Engineer: The target is a flavin reductase like domain-containing protein from Burkholderiales: MNQRPPGLKEAMRNVPSTVALVTSRDEEGRPHGMAASAVISVSVEPPSMLLSVNRTAGLHPVVQASGKLCINFLAQQQEHLLLPFSRSELRAQRFMSHDWQDTAPEAARLPWLPHARAVVFGAVDQAVPYGTHTLFIVRVHEVILPEQDAAAHAPLVWLGGRSACLAPQPL

The starting design is a 67-residue minibinder: SIREELLAAYEYLVDVYGFSDEDADEDDDDQALLNAALSGNSADDAAEALEAFRTVRKLMKEYGIKV

Here is the predicted structure of the unmutated complex.
Amino acid sequence: MNQRPPGLKEAMRNVPSTVALVTSRDEEGRPHGMAASAVISVSVEPPSMLLSVNRTAGLHPVVQASGKLCINFLAQQQEHLLLPFSRSELRAQRFMSHDWQDTAPEAARLPWLPHARAVVFGAVDQAVPYGTHTLFIVRVHEVILPEQDAAAHAPLVWLGGRSACLAPQPL
Amino acid sequence: SIREELLAAYEYLVDVYGFSDEDADEDDDDQALLNAALSGNSADDAAEALEAFRTVRKLMKEYGIKV
């Protein structure tokens, strides 16, 4: 029987979390992204989000330089979009799904997912180094929500290191 | 000792990359790499760490080490 005290990662596996794909662009207009669960709202005035990003993540220098990001909170049917962001050999395929909008280098918006549960565009207001991570405080300037019919799709939830479903609500 | 070294490596990999024992036994890498990505790890670091984690778990089984 394991007698070591549980660590933080073990605790977080017992806590349900949202799943997001965060995007930005480099100076050449190339899209970048990462999967993230360390995303929360902060203030209402100004409307703001907090995103925690490991300094070793590929997206980190891109967001640091661009000062811009898009947070796509995923729906349950969008889980398949995560895998290319977890494997370096799939980098070229990350934005190839037709689900993504505005992937061309000249696009006015950062890449975004119209069928996500919520899409948040923002500009970095503060970047606070803390341990292995940078806390990006992001001022929100645009929010896109799914159409009413598309909103019937459940959010993607992560629990126990796997996707999880919310129980159906009775009418 | 080998036991102490294996346990330390196991704990580091679990703590940093969020791997579970199921990740060592799965038939592909998808779940483990998704969990590492959601823990904020780079894909290259996670892939290397997963290979290390599987090696550590294999050796722990050979030496009769349980967690």

How does it sit?

Analyst: Every structure and outcome here is a computed estimate, not a measurement. The binder's second helix lays Leu33, Leu34 and Leu38 against target Arg87, Leu82 and Trp158, respectively, while its Asn35 hydrogen-bonds to Trp158. Its first helix meets target Arg4 and Lys9, and its third begins beside target Ser88.

Engineer: What do p.Leu34Phe, p.Leu38Tyr and p.Val67Ala do together?

Analyst: The mutant ranks lower, with no reliable docking. Aromatic rings may crowd the surface around target Trp158, but no substitution is isolated.

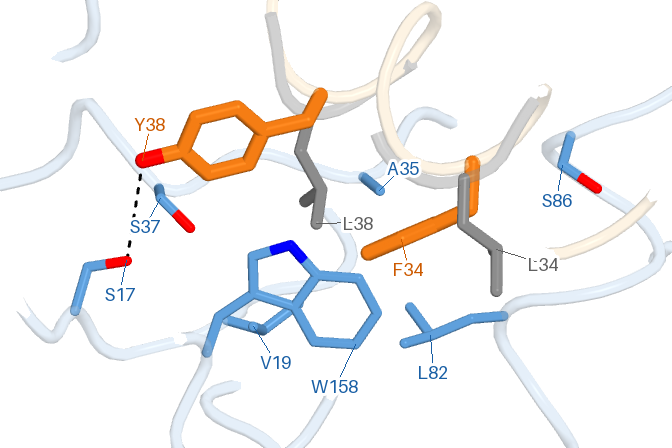
Substitutions p.Leu34Phe and p.Leu38Tyr near target Leu82 and Trp158, with old side chains gray, new ones orange and target residues blue. In every panel, a dashed line is a polar contact in that particular model; some don't hold up in repeat predictions, and the text doesn't count them.

Engineer: And p.Leu38Ile alone?

Analyst: Computed binding holds level. Isoleucine trades target Ala35 and Ala36 for Val19 and still touches Trp158, apparently an even hydrophobic exchange.

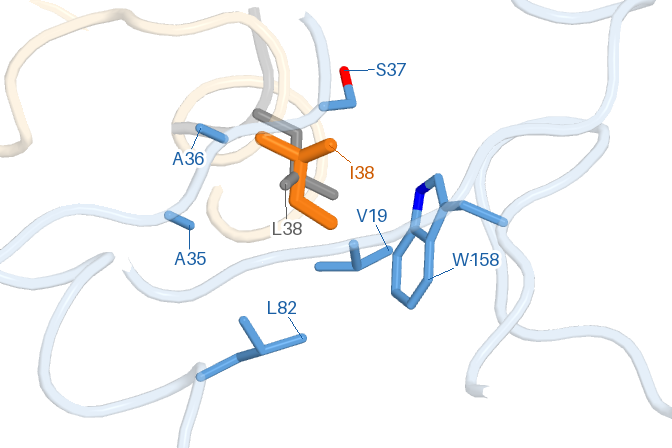
Substitution p.Leu38Ile amid target Val19, Ala35, Ala36 and Trp158.

Engineer: What about p.Glu11Asp with p.Asn35Arg?

Analyst: The ranking hardly moves. Binder Asp11 preserves the salt bridge to target Arg4. Binder Arg35 keeps the hydrogen bond to target Gly161 but loses Trp158 and approaches the positive Arg13 and Arg162.

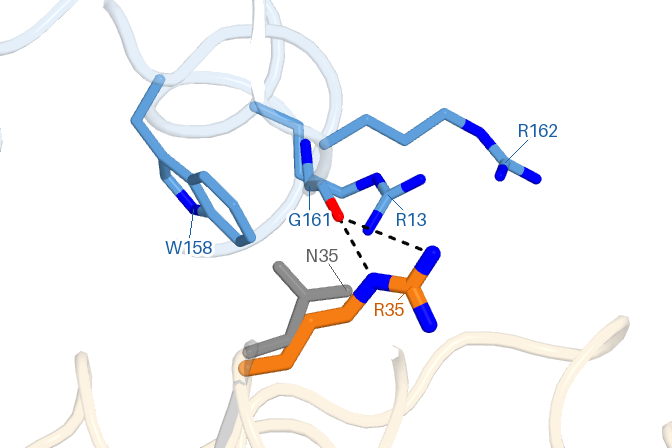
Substitution p.Asn35Arg beside target Arg13, Trp158, Gly161 and Arg162.

Engineer: How does p.Ala47Glu fare?

Analyst: It is predicted to strengthen binding and becomes the working design. The third-helix alanine had no lasting contact, whereas glutamate hydrogen-bonds to target Ser88's backbone and side chain. That probably outweighs having target Glu89 nearby.

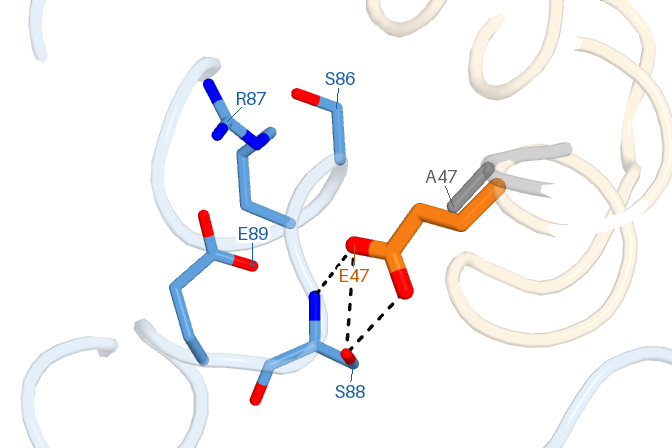
Substitution p.Ala47Glu beside target Ser88 and Glu89.

Engineer: Next, p.Leu33Ile with p.Leu38Phe?

Analyst: Computed binding goes down sharply, and the binder cannot be placed reliably. The leucines rested against target Arg87 and Trp158, and either replacement could be responsible.

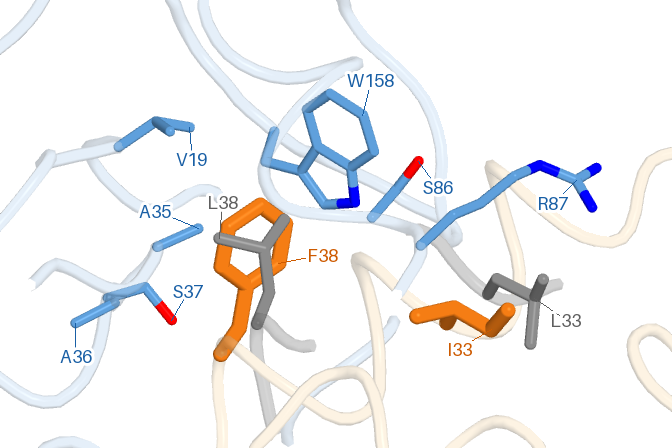
Substitutions p.Leu33Ile and p.Leu38Phe near target Arg87, Val19 and Trp158.

Engineer: What does p.Gln31Glu do?

Analyst: It ties in the prediction. This second-helix position swaps a hydrogen bond to target Gly161's backbone for a salt bridge with Arg162, seemingly of similar worth.

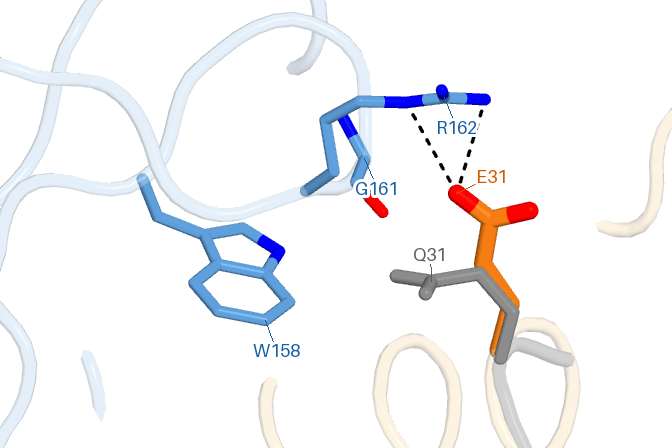
Substitution p.Gln31Glu near target Gly161 and Arg162.

Engineer: And p.Leu34Ile with p.Asn35Arg?

Analyst: Predicted binding is about unchanged. Binder Ile34 adds target Leu83 to its neighbours, while binder Arg35 again forfeits the Trp158 bond and nears target Arg13. The effects may cancel.

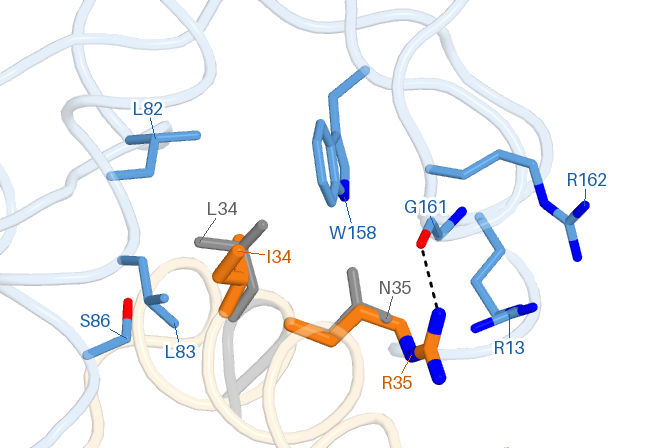
Substitutions p.Leu34Ile and p.Asn35Arg near target Leu83, Trp158 and Arg13.

Engineer: What about p.Leu38Ile with p.Ser42Asp?

Analyst: This mutant comes out ahead in the prediction, and both substitutions join the working design. Binder Ile38 touches target Val19 and adds a backbone-to-backbone hydrogen bond with Ser37. In the binder's loop, Ser42 only grazed the target, but Asp42 bonds to target Gly58's backbone. Since p.Leu38Ile was neutral earlier, aspartate or the pairing probably matters.

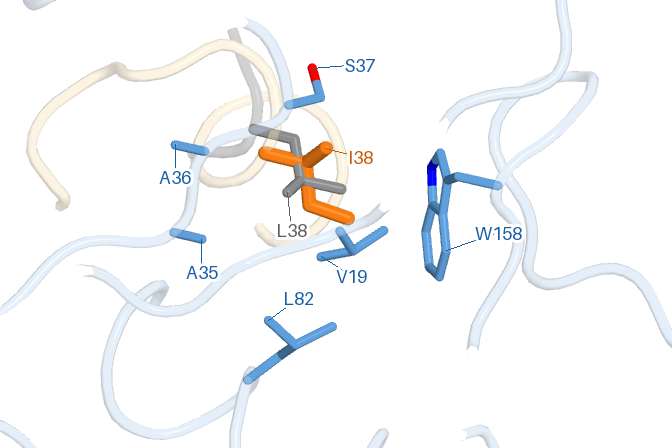
Substitution p.Leu38Ile near target Val19, Ser37 and Trp158.

Engineer: How about p.Asp30Arg and p.Ala43Val?

Analyst: They rank about level with the working design. Binder position 30 loses its salt bridge to target Arg87, while valine keeps alanine's contacts with target Ser86 through Ser88. The contacts don't explain why that loss is tolerated.

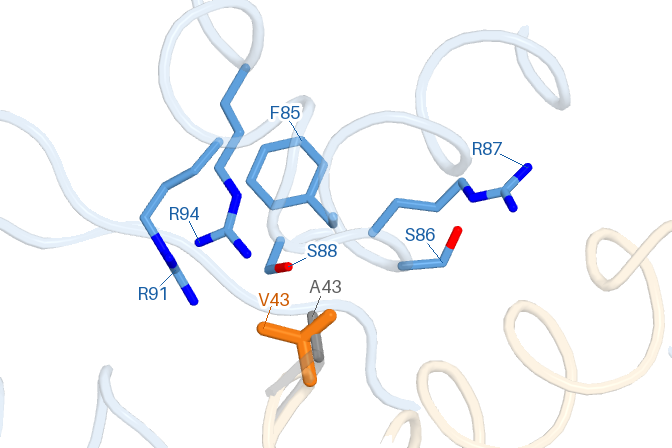
Substitution p.Ala43Val against target Ser86, Arg87 and Ser88.

Engineer: Then p.Asn35Leu with p.Glu47Ala?

Analyst: The pair is predicted to weaken binding greatly, leaving no dependable binding mode. Neither new side chain can supply the old hydrogen bonds to target Trp158, Gly161 and Ser88, a plausible shared cause.

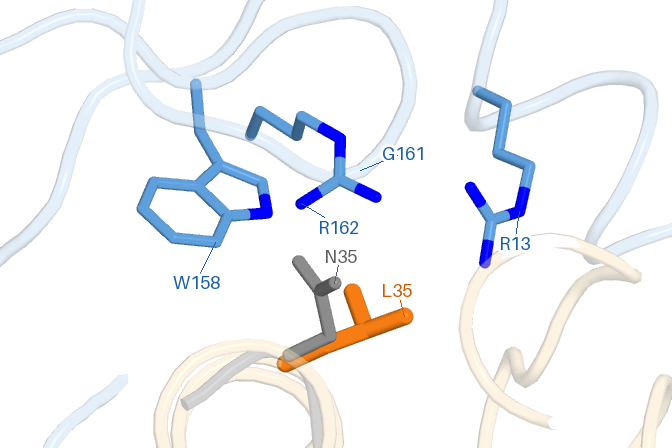
Substitution p.Asn35Leu near target Trp158 and Gly161.

Engineer: What does p.Leu33Ile do by itself?

Analyst: It ranks far lower, with no trustworthy placement. Leucine lay against target Arg87. Isoleucine branches closer to the backbone, which may spoil that fit or the helix. This could also account for its earlier result with p.Leu38Phe.

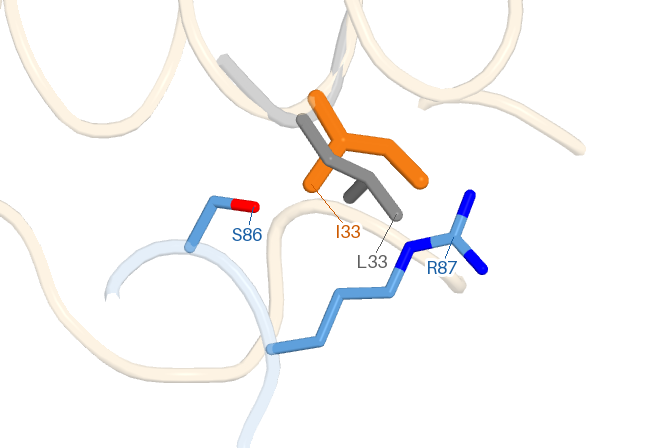
Substitution p.Leu33Ile beside target Ser86 and Arg87.

Engineer: And p.Glu47Arg?

Analyst: Computed binding goes down. Arginine gains a salt bridge to target Glu89 but gives up the Ser88 hydrogen bonds and meets Arg87 with a positive charge, where glutamate formed a salt bridge. An acid seems better suited here.

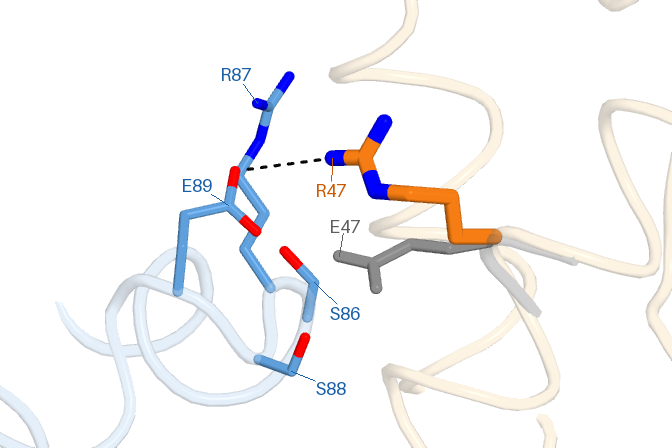
Substitution p.Glu47Arg near target Arg87, Ser88 and Glu89.

Engineer: What about p.Glu11Asp with p.Leu34Ile?

Analyst: They are predicted to boost binding, and both carry forward. Binder Asp11 forms a salt bridge with target Arg4, which glutamate was merely touching. Binder Ile34 spans target Leu82, Leu83 and Trp158, where leucine now reached only Leu82. Either may contribute.

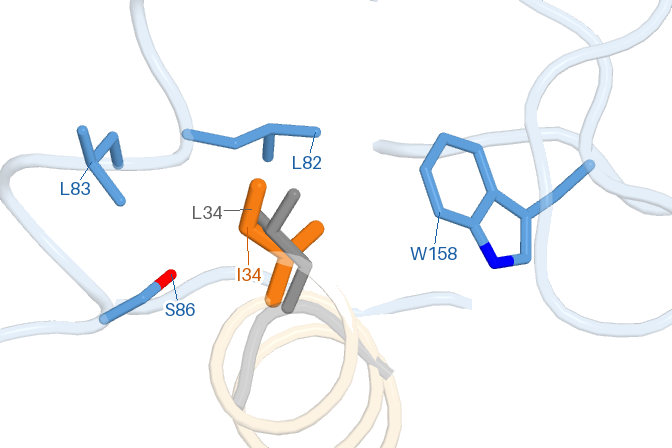
Substitution p.Leu34Ile against target Leu82, Leu83 and Trp158.

Engineer: Next, p.Asp27Glu, p.Asp29Glu and p.Asn35Gln?

Analyst: The mutant ranks higher and becomes the working design. Binder Glu29 forms a salt bridge with target Arg87, which the shorter aspartate only brushed. Binder Gln35 keeps the bond to target Trp158 but leaves Gly161, and loop position 27 still has no stable contact. The new bridge is a plausible cause, though not isolated.

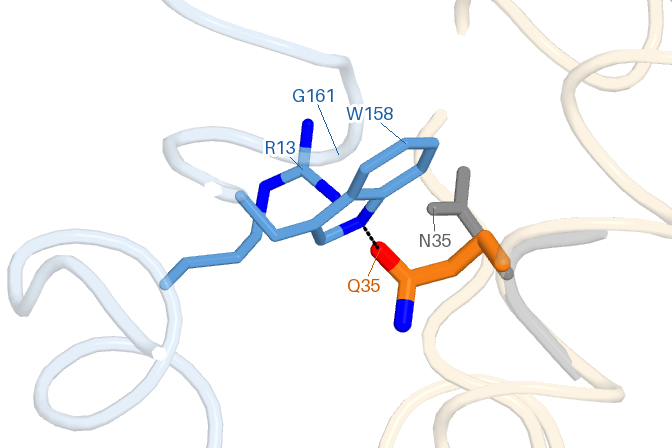
Substitution p.Asn35Gln near target Trp158 and Gly161.

Engineer: How do p.Leu7Gln and p.Ala43Asn fare?

Analyst: They come out far behind in the prediction. Binder Asn43 gains hydrogen bonds to target Arg94 and Phe85's backbone, but the first helix loses Leu7's contact with target Arg4, and binder Leu33 leaves target Ser86. Lost packing may outweigh the new bonds.

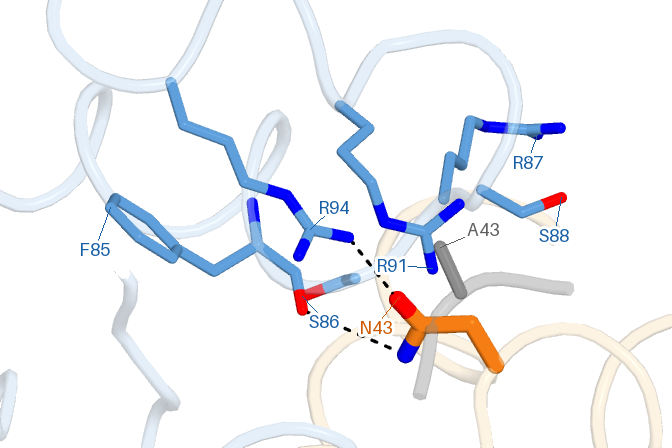
Substitution p.Ala43Asn near target Phe85, Ser86 and Arg94.

Engineer: And p.Ser20Thr, p.Gln35Asp and p.Gly40Leu?

Analyst: Computed binding goes down steeply, and the binder shifts. Binder Thr20 touches target Arg13, and binder Asp35 forms a salt bridge with it. The loop's Gly40 skimmed target Asn54 and Ala57, whereas Leu40 meets target Leu8 and His133. Its bulk may force the move, though the other substitutions could contribute.

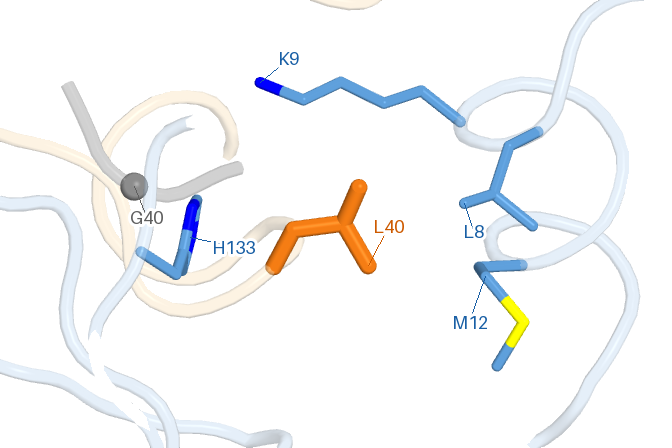
Substitution p.Gly40Leu near target Leu8 and His133, with the earlier binder overlaid on the mutant.

Engineer: What about p.Glu29Ala with p.Gln35Lys?

Analyst: Predicted binding stays much the same. The binder loses Glu29's bridge to target Arg87 and Gln35's bond to target Trp158, and the lysine touches target Gly161 near the positive Arg13. The contacts leave this tolerance unexplained, but neither lost bond looks essential.

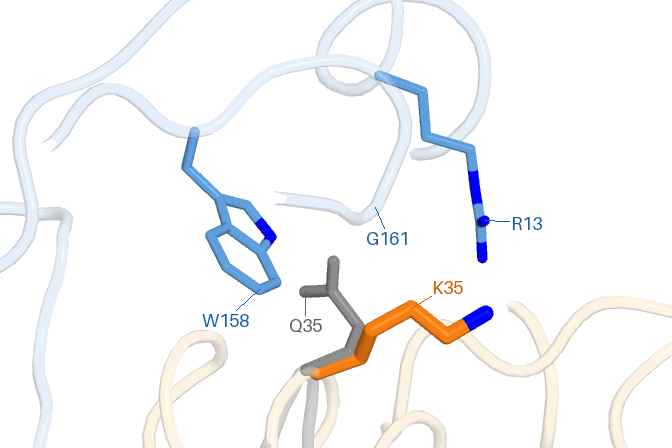
Substitution p.Gln35Lys near target Arg13, Trp158 and Gly161.

Engineer: And p.Glu29Lys with p.Leu33Ile?

Analyst: They are predicted to diminish binding greatly. Binder Lys29 loses hold of target Arg87. Binder Ile33 still touches target Ser86 and Arg87, so its contacts reveal little, but its earlier solo result makes it the likelier cause.

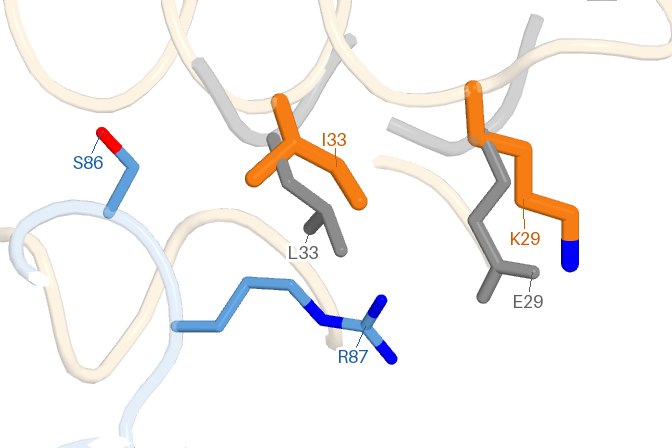
Substitutions p.Glu29Lys and p.Leu33Ile beside target Ser86 and Arg87.

Engineer: Which design is best overall?

Analyst: The working design, carrying p.Glu11Asp, p.Asp27Glu, p.Asp29Glu, p.Leu34Ile, p.Asn35Gln, p.Leu38Ile, p.Ser42Asp and p.Ala47Glu. It ranks far higher than the start, with a confidently predicted interface.

Its sequence is: SIREELLAAYDYLVDVYGFSDEDADEEDEDQALIQAAISGNDADDAEEALEAFRTVRKLMKEYGIKV

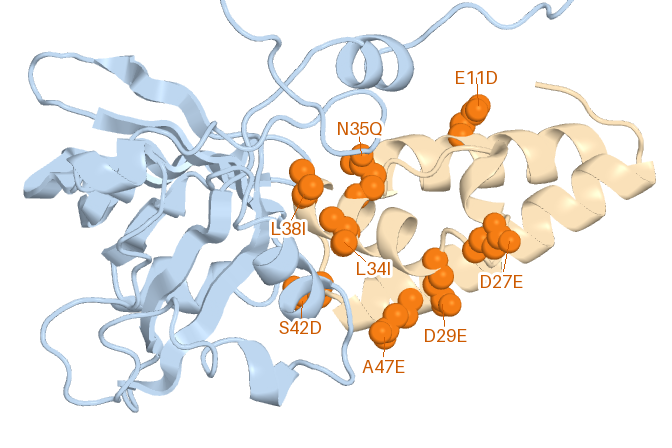
The final complex, with the target pale blue, the binder pale orange and side chains differing from the start as orange spheres.

Engineer: What does this target want from a binder?

Analyst: The predictions favor aliphatic side chains on the second helix: leucine at 33 against target Ser86 and Arg87, and isoleucines at 34 and 38 over target Leu82, Leu83, Val19 and Trp158. Around these they favor acids, most clearly binder Glu47 at target Ser88. Binder Asp11, Glu29 and Asp42, facing target Arg4, Arg87 and Gly58, have support only in combinations. Binder position 35 accepts several polar side chains, with glutamine bonding to target Trp158.

The predictions argue against isoleucine at binder position 33 and arginine at 47. With less certainty, since these came with other substitutions, they also disfavor aromatics at 34 or 38, leucine at 35 or 40, glutamine at 7 and asparagine at 43.